# Replacing residues in a minibinder against a bacterial TfoX N-terminal domain-containing protein

Target sequence: MVYPHTLIVERMGTPKKSAISSGNEALYDQLIATLPAIQRKGAANPYTSLNGNMFTLLHQSRLAIRLPKDEREAFLKKYKTTLFEAYGAVMEEYVAVPDALLKNTKELKTYLAVSYDYAKTLKPKPTKKKS

Starting binder, 81 residues: QYLDLDKLKEVGLEGIKPSKGSGNIYTFTSYNSENMTFYQYKDGSITVILRNGKKEVRFKTLVKTAEDLVEAIEQYQPLLQ

A model of the two together, with the target as the first chain:
């Protein structure tokens, strides 16, 4: 019997260390620094989360930002981009930031702030119930 | 060699005590909850199954700390949506 909604991801043994980061990791760190309330996590895949809910991710040098619906739709249209995809699957609520925009910290910091405010509204994880 | 269970509680896991597989190749620990299953093997690899009742995401990872495992889970949970 085949499960219709099973996603199998083979690649996750990422070593936490590559001291060699792309220039995109430096740009990511520059962006995160514009919001002192948050700290970057992750050695292998830099990311940010609040109460267990991720809201930014740098994956294979590509930046994903989690946005609420209206801001997400506006972002997709304005920058002619798509929802972020990883491992052959769409990450709902996350926009893919085009490489050209990654260099524009001033523009992206407004989206980072929106993303952080959105993350504050999400239910904390593992937040529902413990058995 | 086994991960710190206190850190894993942050993702809602209630662990089952480690069990040793019979035979000579693999010892594993299994942890189960309604939404998550882990298998941790002697070579350090971990198979994780995340569920939400309709979908599941399976992944294999090689991490050394519970922090790194929580990090992986946080990154994969959006795929359940």
């Amino acid at each position: 019997m085949v499960y219709p909604h099973t996603l199998i991801v083979e690649r996750m043994g990422t070593p936490k260390k590559s001291a060699i980061s792309s220039g995109n990791e430096a740009l990511y760190d520059q962006l995160i620094a514009t919001l002192p309330a948050i700290q970057r996590k992750g050695a292998a895949n830099p990311y940010t989360s609040l109460n267990g809910n991720m809201f930014t991710l740098l994956h294979q040098s590509r930046l994903a930002i989690r946005l609420p619906k209206d801001e997400r739709e506006a972002f997709l249209k304005k920058y002619k981009t798509t929802l972020f995809e990883a491992y052959g699957a769409v990450m709902e609520e996350y926009v893919a930031v085009p490489d050209a925009l990654l260099k524009n910290t001033k523009e992206l910091k407004t989206y980072l702030a929106v993303s952080y405010d959105y993350a504050k509204t999400l239910k904390p994880k593992p937040t529902k119930k413990k058995s | 060699q086994y991960l710190d269970l206190d850190k894993l509680k942050e993702v809602g896991l209630e662990g089952i005590k480690p069990s040793k597989g019979s035979g000579n190749i693999y010892t594993f620990t299994s942890y189960n909850s309604e939404n998550m299953t882990f298998y941790q093997y002697k070579d350090g690899s971990i198979t994780v199954i995340l569920r939400n009742g309709k979908k599941e995401v399976r992944f294999k990872t090689l991490v050394k700390t519970a922090e790194d495992l929580v990090e992986a889970i946080e990154q994969y949970q959006p795929l359940l949506q």

The target site includes a strand from Thr6 to Glu10, a group of aromatic and nonpolar residues (Tyr47, Met54, Leu57, Tyr87, Met91 and Tyr94), and a lysine-rich tail from Lys123 to Lys130.

All structures and binding outcomes here are computed predictions, not measurements. Each trial modifies the parent, meaning the best design so far. The starting binder has no reliably predicted position on the target, so its contacts are unknown.

## Trial 1: E14S+K54Q+Y76M

Versus the parent, the E14S+K54Q+Y76M variant is predicted to be the weaker binder. The binder loses charges in its loops and an aromatic ring in helix 2. Neither design docks convincingly, so contacts cannot explain the loss. The parent stays.

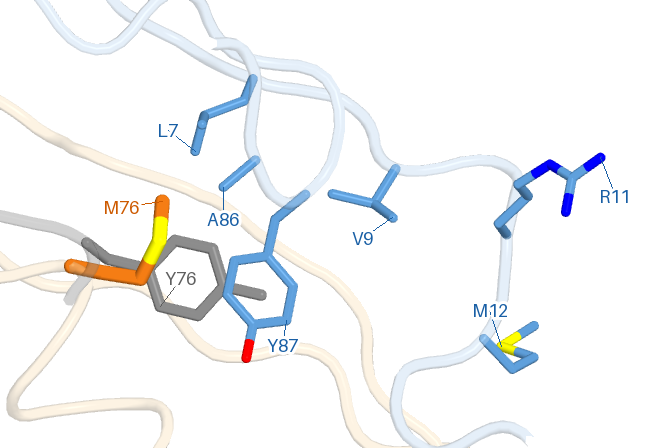
Y76M is shown with target Arg11, Met12 and Tyr87, with the old side chain gray, the new one orange and target residues blue. Dashes in these pictures mark polar contacts in a single prediction; the text goes by what most predictions agree on, which may be fewer bonds.

## Trial 2: T61W+L62F+P78F

Once T61W+L62F+P78F is introduced, the modeled interaction persists at about the same strength. Contacts can now be assigned: binder Trp61 rests against target Arg11 and shares a backbone hydrogen bond with it, binder Phe62 meets target Met12, and binder Phe78 lies against target Tyr87 and Met91. These plausible aromatic contacts bring no net gain, and the replacements are not kept.

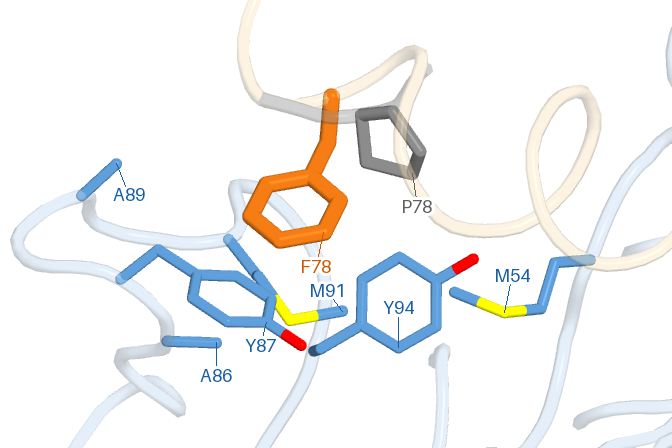
P78F is shown with target Met54, Tyr87, Met91 and Tyr94.

## Trial 3: E14L+L62Y+Q81R

Here E14L+L62Y+Q81R is modeled, and it appears to impair binding. These loop replacements make the binder more positive, which might suit a lysine-rich site poorly, but there is no dependable geometry to support that idea. The parent stays.

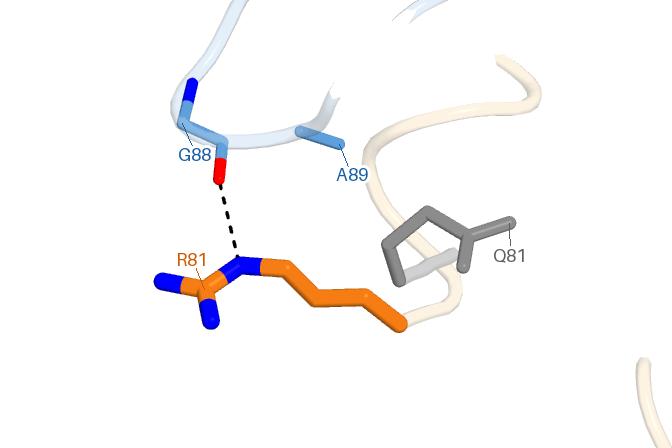
Q81R is shown with target Gly88 and Ala89, the old binder overlaid on the new pose.

## Trial 4: E71R

Compared with the parent, E71R is expected to bind more weakly. It reverses a charge on binder helix 2. Glutamate seems preferable here, although the uncertain docking leaves the reason open, and it is retained.

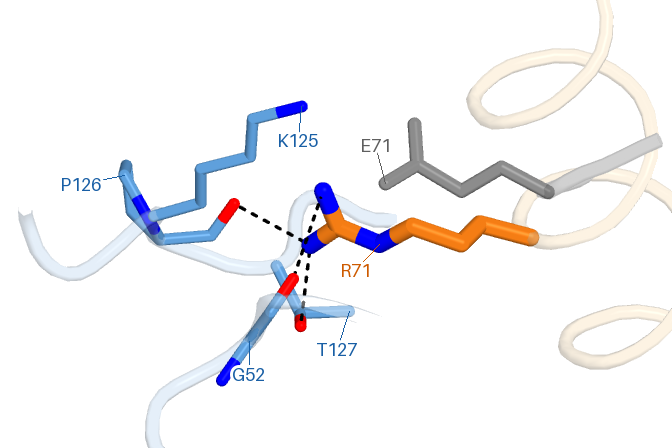
E71R is shown with target Gly52 and Lys125 to Thr127, the old binder overlaid on the new pose.

## Trial 5: Q75S

With Q75S in place, the predicted interaction weakens. Serine keeps this helix 2 position polar but shortens its reach. That may be the cost, though no trustworthy contacts confirm it. The binder keeps Gln75.

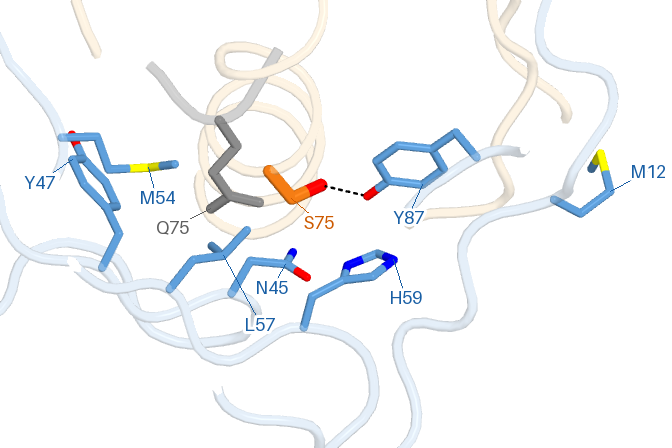
Q75S is shown with target Asn45, Tyr47, Met54, Leu57 and Tyr87.

## Trial 6: E10Y+T61V+E71P

Modeling E10Y+T61V+E71P suggests that it impairs binding. The replacements fall in binder helix 1, strand 4 and helix 2, respectively. Proline lacks a backbone amide hydrogen and may disturb helix 2, but its effect is not isolated and the complex remains ill defined. None is kept.

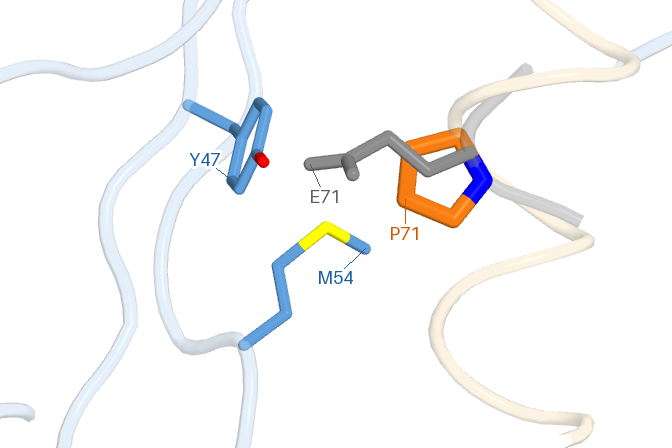
E71P is shown with target Tyr47 and Met54, the old binder overlaid on the new pose.

## Trial 7: Q75F

Against the parent, Q75F is computed to be the weaker binder, again without a clear placement. Since both a small polar residue and a large aromatic one fall short, binder position 75 may need glutamine's combination of length and hydrogen bonding. The parent stays.

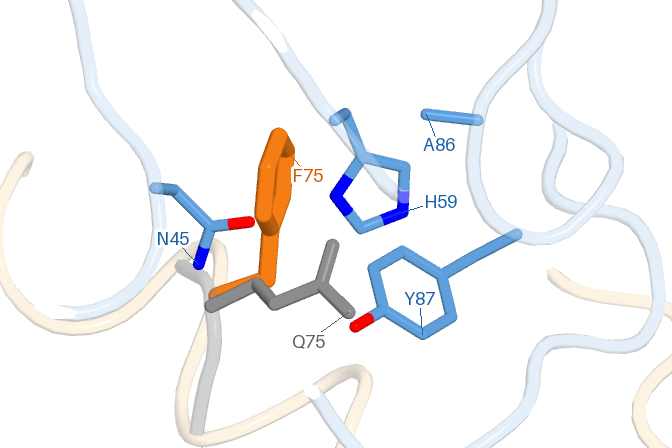
Q75F is shown with target Asn45, His59 and Tyr87, the old binder overlaid on the new pose.

## Trial 8: E14F

Once E14F is introduced, the modeled interaction weakens. An acid in a binder loop becomes a hydrophobic ring. No contacts can be assigned, but the serine and leucine variants also fare worse, alongside other replacements, so the negative charge may matter. Binder Glu14 stays.

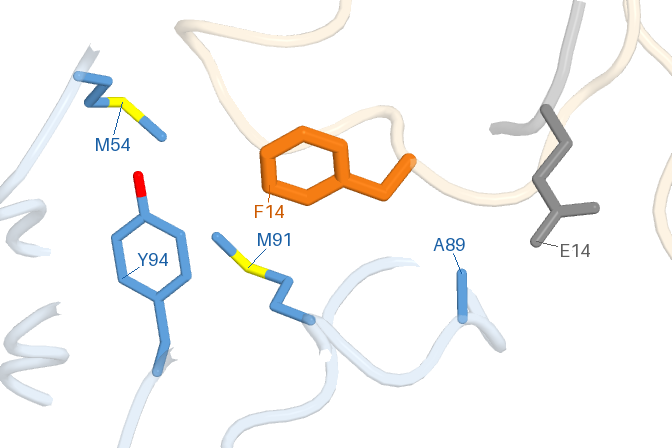
E14F is shown with target Met54, Met91 and Tyr94, the old binder overlaid on the new pose.

## Trial 9: Y76R

In this case Y76R is modeled, and it appears to enhance binding greatly. The tyrosine version has no settled position, whereas binder Arg76 reaches from helix 2 to form a salt bridge with target Glu10 and lean on target Tyr87.

Arginine suits an acid beside an aromatic ring, offering a positive tip and a long side chain for packing. The methionine in trial 1 offers no charge, which suggests that the salt bridge matters, although other replacements cloud that comparison. The Y76R variant becomes the parent.

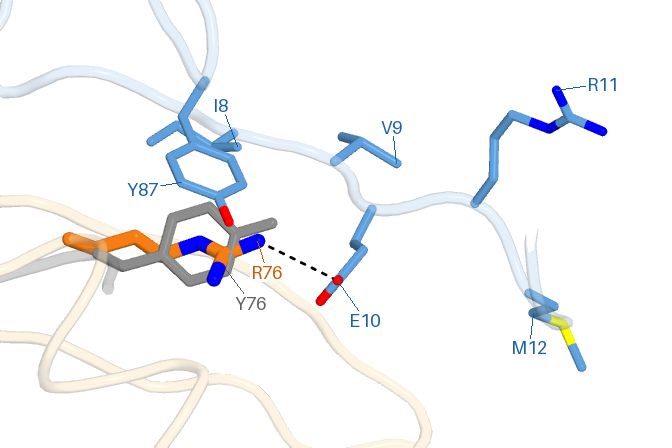
Y76R is shown with target Ile8 to Met12 and Tyr87.

## Trial 10: V11S+M36I+E71W

Versus the new parent, V11S+M36I+E71W is predicted to bind far more weakly. In the parent, binder Val11 grazes the target tail, and binder Met36 in strand 2 sits against target Pro126. Binder Glu71 contacts target Gly42 and Tyr47 and hydrogen-bonds to the backbone of Ala43 through Asn45. Tryptophan cannot accept hydrogen bonds as glutamate does, one possible reason that the variant loses its defined placement. It is dropped.

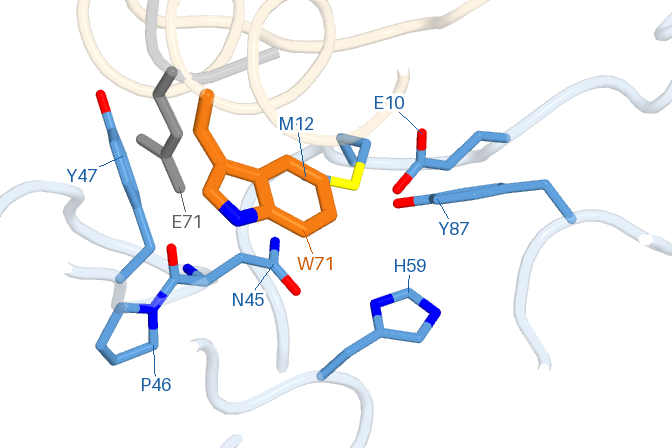
E71W is shown with target Asn45, Pro46, Tyr47 and Tyr87.

## Trial 11: G12E

When G12E is introduced, the computed interaction weakens sharply. Binder Gly12 lies in a loop that skims target Pro126 to Lys128. An acid looks well suited to this basic tail, yet the variant no longer docks reliably. The loop, with its present neighbors, may not accommodate a side chain here. The parent stays.

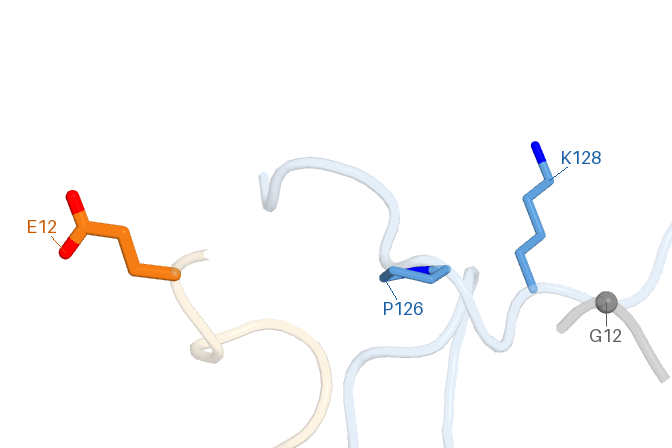
G12E is shown with target Pro126 and Lys128, the variant overlaid on the parent's pose.

## Trial 12: D68E+E71L+Q77M

Modeling D68E+E71L+Q77M points to severely impaired binding, with no secure placement. In the parent's helix 2, Asp68 only brushes target Ala43, and Gln77 does the same with target Lys125. Binder Glu71 has more to lose, as leucine cannot reproduce its side-chain hydrogen bonds. That makes E71L a plausible but unisolated cause. All are discarded.

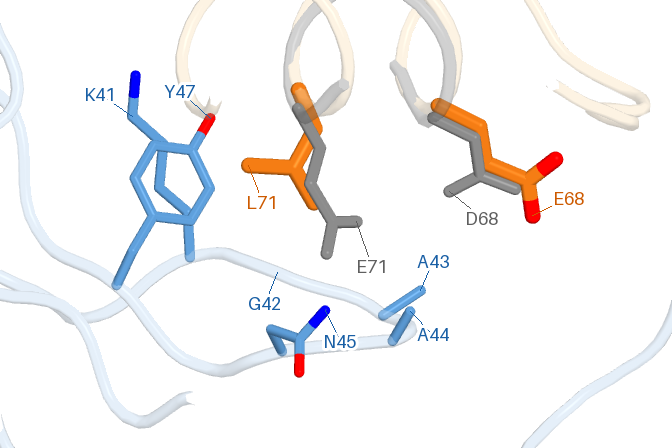
E71L and D68E are shown with target Lys41 to Asn45 and Tyr47, the variant overlaid on the parent's pose.

## Trial 13: V11Y+G12L+G53Y

Relative to the parent, V11Y+G12L+G53Y is expected to be a much weaker binder. Binder Val11 and Gly12 lightly touch the target tail, and binder Gly53 grazes target Tyr3. Enlarging them together leaves the docking uncertain. Losing flexible glycines may strain the loops, but the effects cannot be separated. The parent stays.

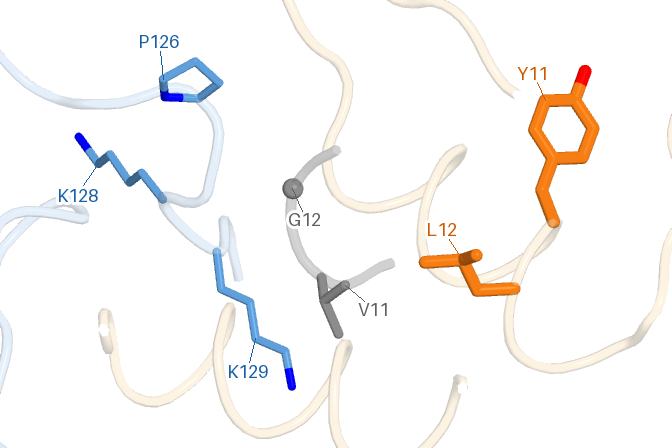
V11Y and G12L are shown with target Pro126, Lys128 and Lys129, the variant overlaid on the parent's pose.

## Trial 14: F59S+L62F+E74Q

With F59S+L62F+E74Q, the predicted interaction weakens greatly and the binding geometry becomes unclear. In the parent, Phe59 rests on target Ile8, and Leu62 just reaches target Met12. Binder Glu74 forms a salt bridge with target Lys41 and hydrogen bonds with target Tyr47, Ser49 and Thr127. Glutamine removes the charge from this network, while serine removes a ring from binder strand 4. Either could be costly, and the variant is dropped.

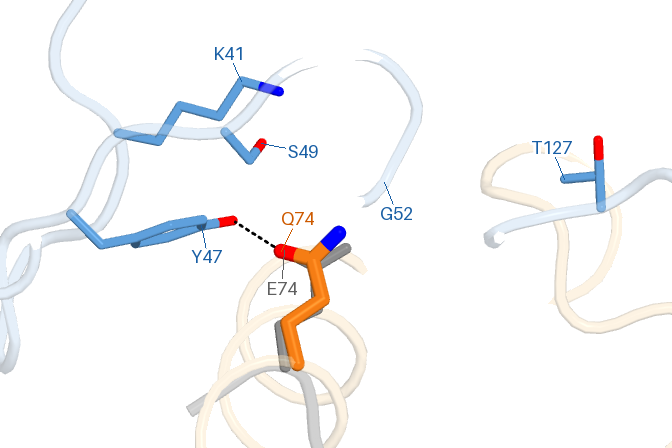
E74Q is shown with target Lys41, Tyr47, Ser49 and Thr127.

## Trial 15: E10D+V11Y+L13M

Here E10D+V11Y+L13M is modeled, and it appears to enhance binding. Binder position 10 trades a glancing contact with target Lys129 for a backbone hydrogen bond with Lys130. Binder Tyr11 lies along target Thr127 to Lys129, which valine only skims, and binder Met13 meets target Pro126, whereas leucine meets Thr127.

Elsewhere, binder Gly12 gains backbone hydrogen bonds with target Pro126 and Lys128, and binder Phe28 also reaches that proline. Binder Glu71 loses its contacts with target Gly42 to Ala44. Closer pairing with the tail seems to outweigh this loss, though no single replacement can take the credit. This variant becomes the parent.

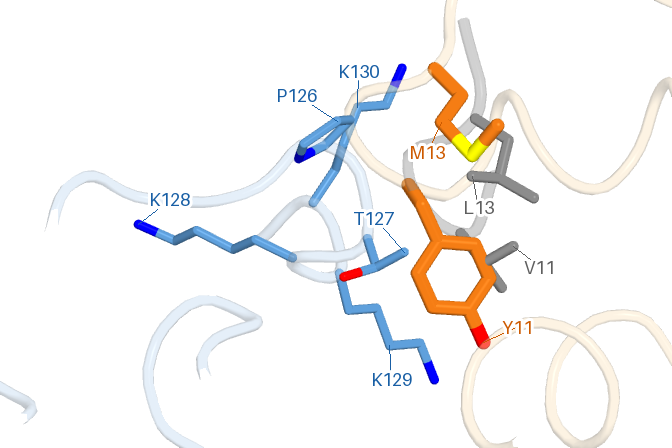
V11Y and L13M are shown with target Pro126 to Lys130, the old binder overlaid on the new pose.

## Trial 16: K54G+L79F+Q81H

Versus this parent, K54G+L79F+Q81H is computed to be a far weaker binder. Binder Phe79 keeps leucine's contacts with target Tyr87 and Ala89 and adds Val90 and Met91. However, binder position 54 loses its light contact with target Tyr3 and Pro4, and position 81 leaves target Glu92 to graze Arg66.

Binder Gly12 also loses its backbone bonds to the tail, and binder Met13 leaves target Pro126. Extra packing in one place may come at the expense of the fit elsewhere. The parent stays.

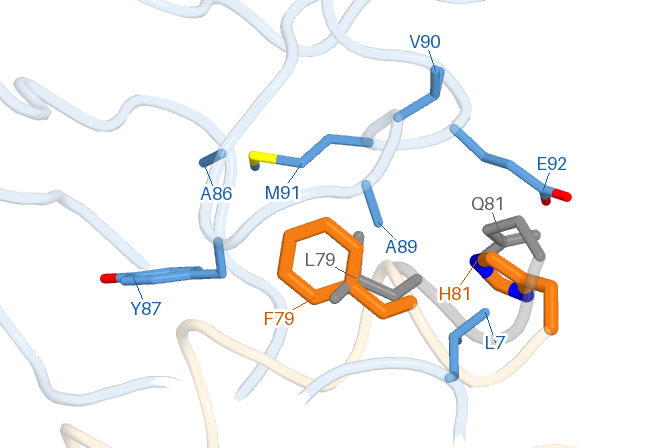
L79F and Q81H are shown with target Tyr87 and Ala89 to Glu92.

## Trial 17: E56D+T61S+E74Q

Once E56D+T61S+E74Q is introduced, the modeled interaction weakens drastically, leaving no dependable pose. In the parent's strand 4, Glu56 pairs with the backbone of target Pro4 and Thr6, while Thr61 scarcely meets target Glu10. Aspartate could in principle keep that pairing. Suspicion therefore falls on E74Q, shared with trial 14, which removes the charge facing target Lys41, although it is not tested alone. The variant is dropped.

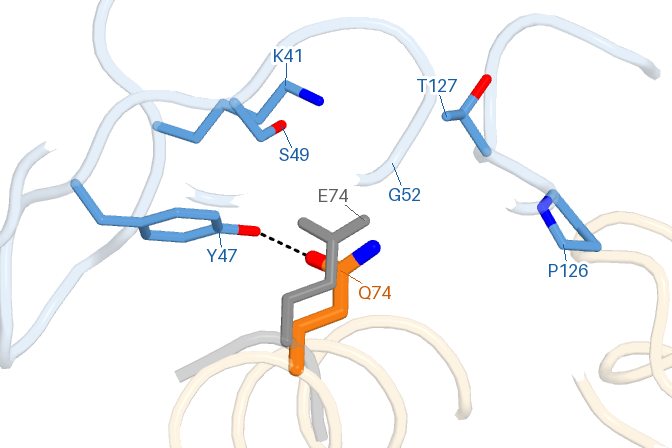
E74Q is shown with target Lys41, Tyr47, Ser49, Pro126 and Thr127.

## Trial 18: D10E+G12E+E14D

Modeling D10E+G12E+E14D suggests that it enhances binding. Binder position 10 returns to glutamate and keeps its backbone bond with target Lys130. Binder Asp14 preserves the salt bridge to that lysine, without glutamate's packing. Binder Glu12 retains glycine's backbone bonds with target Pro126 and Lys128 and now also packs against both.

Along strand 4, binder Lys55 and Val57 gain contact with target Thr6 and Ile8, respectively, and binder Phe59 shifts from target Ile8 to Glu10. Binder Pro78 loses contact with target Met91.

G12E alone is strongly unfavorable in trial 11. Perhaps a loop already paired with the tail can accommodate it, or perhaps the accompanying replacements compensate. The whole set is kept.

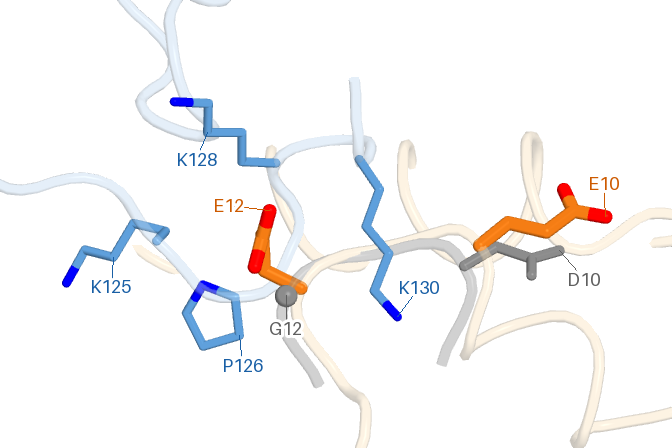
G12E and D10E are shown with target Lys125, Pro126, Lys128 and Lys130.

## The resulting design

The best design comes from trial 18. It differs from the start by V11Y+G12E+L13M+E14D+Y76R and is predicted to bind far more strongly.

Final sequence: QYLDLDKLKEYEMDGIKPSKGSGNIYTFTSYNSENMTFYQYKDGSITVILRNGKKEVRFKTLVKTAEDLVEAIEQRQPLLQ

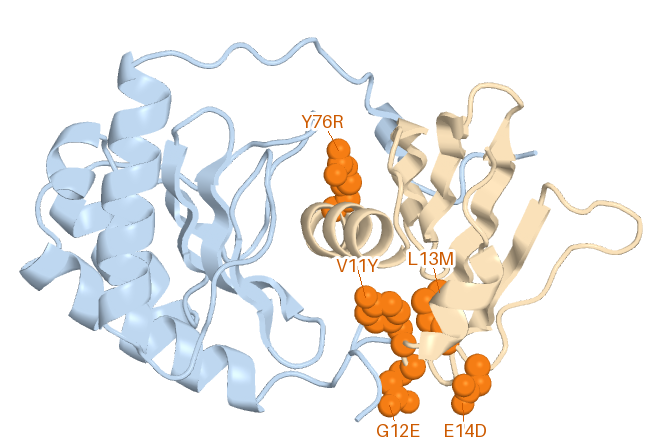
The final complex is shown with the target pale blue, the binder pale orange and side chains that differ from the start as orange spheres.

## What this target wants from a binder

The predictions favor a binder whose helix 2 combines specific polar contacts with nonpolar packing. Arginine at position 76, facing target Glu10 and Tyr87, is the only replacement that gives a gain by itself. Binder Glu74 supplies an acid for target Lys41 and nearby hydroxyls, and binder Glu71 rests on target Tyr47. Binder Gln75 fits among target Tyr47, Met54 and Leu57 while hydrogen-bonding to Tyr87 and the Asn45 backbone. Binder Pro78 and Leu79 cover the adjoining nonpolar surface.

Backbone pairing carries much of the remaining modeled interface. Binder residues 54 to 59 run along target Thr6 to Glu10, and binder residues 9 to 14 hold the basic tail. There, the favored binder combination is tyrosine at 11, methionine at 13 and acids at 10, 12 and 14. Binder Phe28 and Met36 add packing on target Pro126, and binder Glu34 pairs with target Lys125.

The predictions argue against reversing the charge at binder position 71, placing serine or phenylalanine at 75, or making 14 hydrophobic. Less directly, they disfavor neutralizing 74 and gaining local packing at the cost of the hold on the tail. At binder position 12, they favor glutamate only together with changes in the neighboring residues.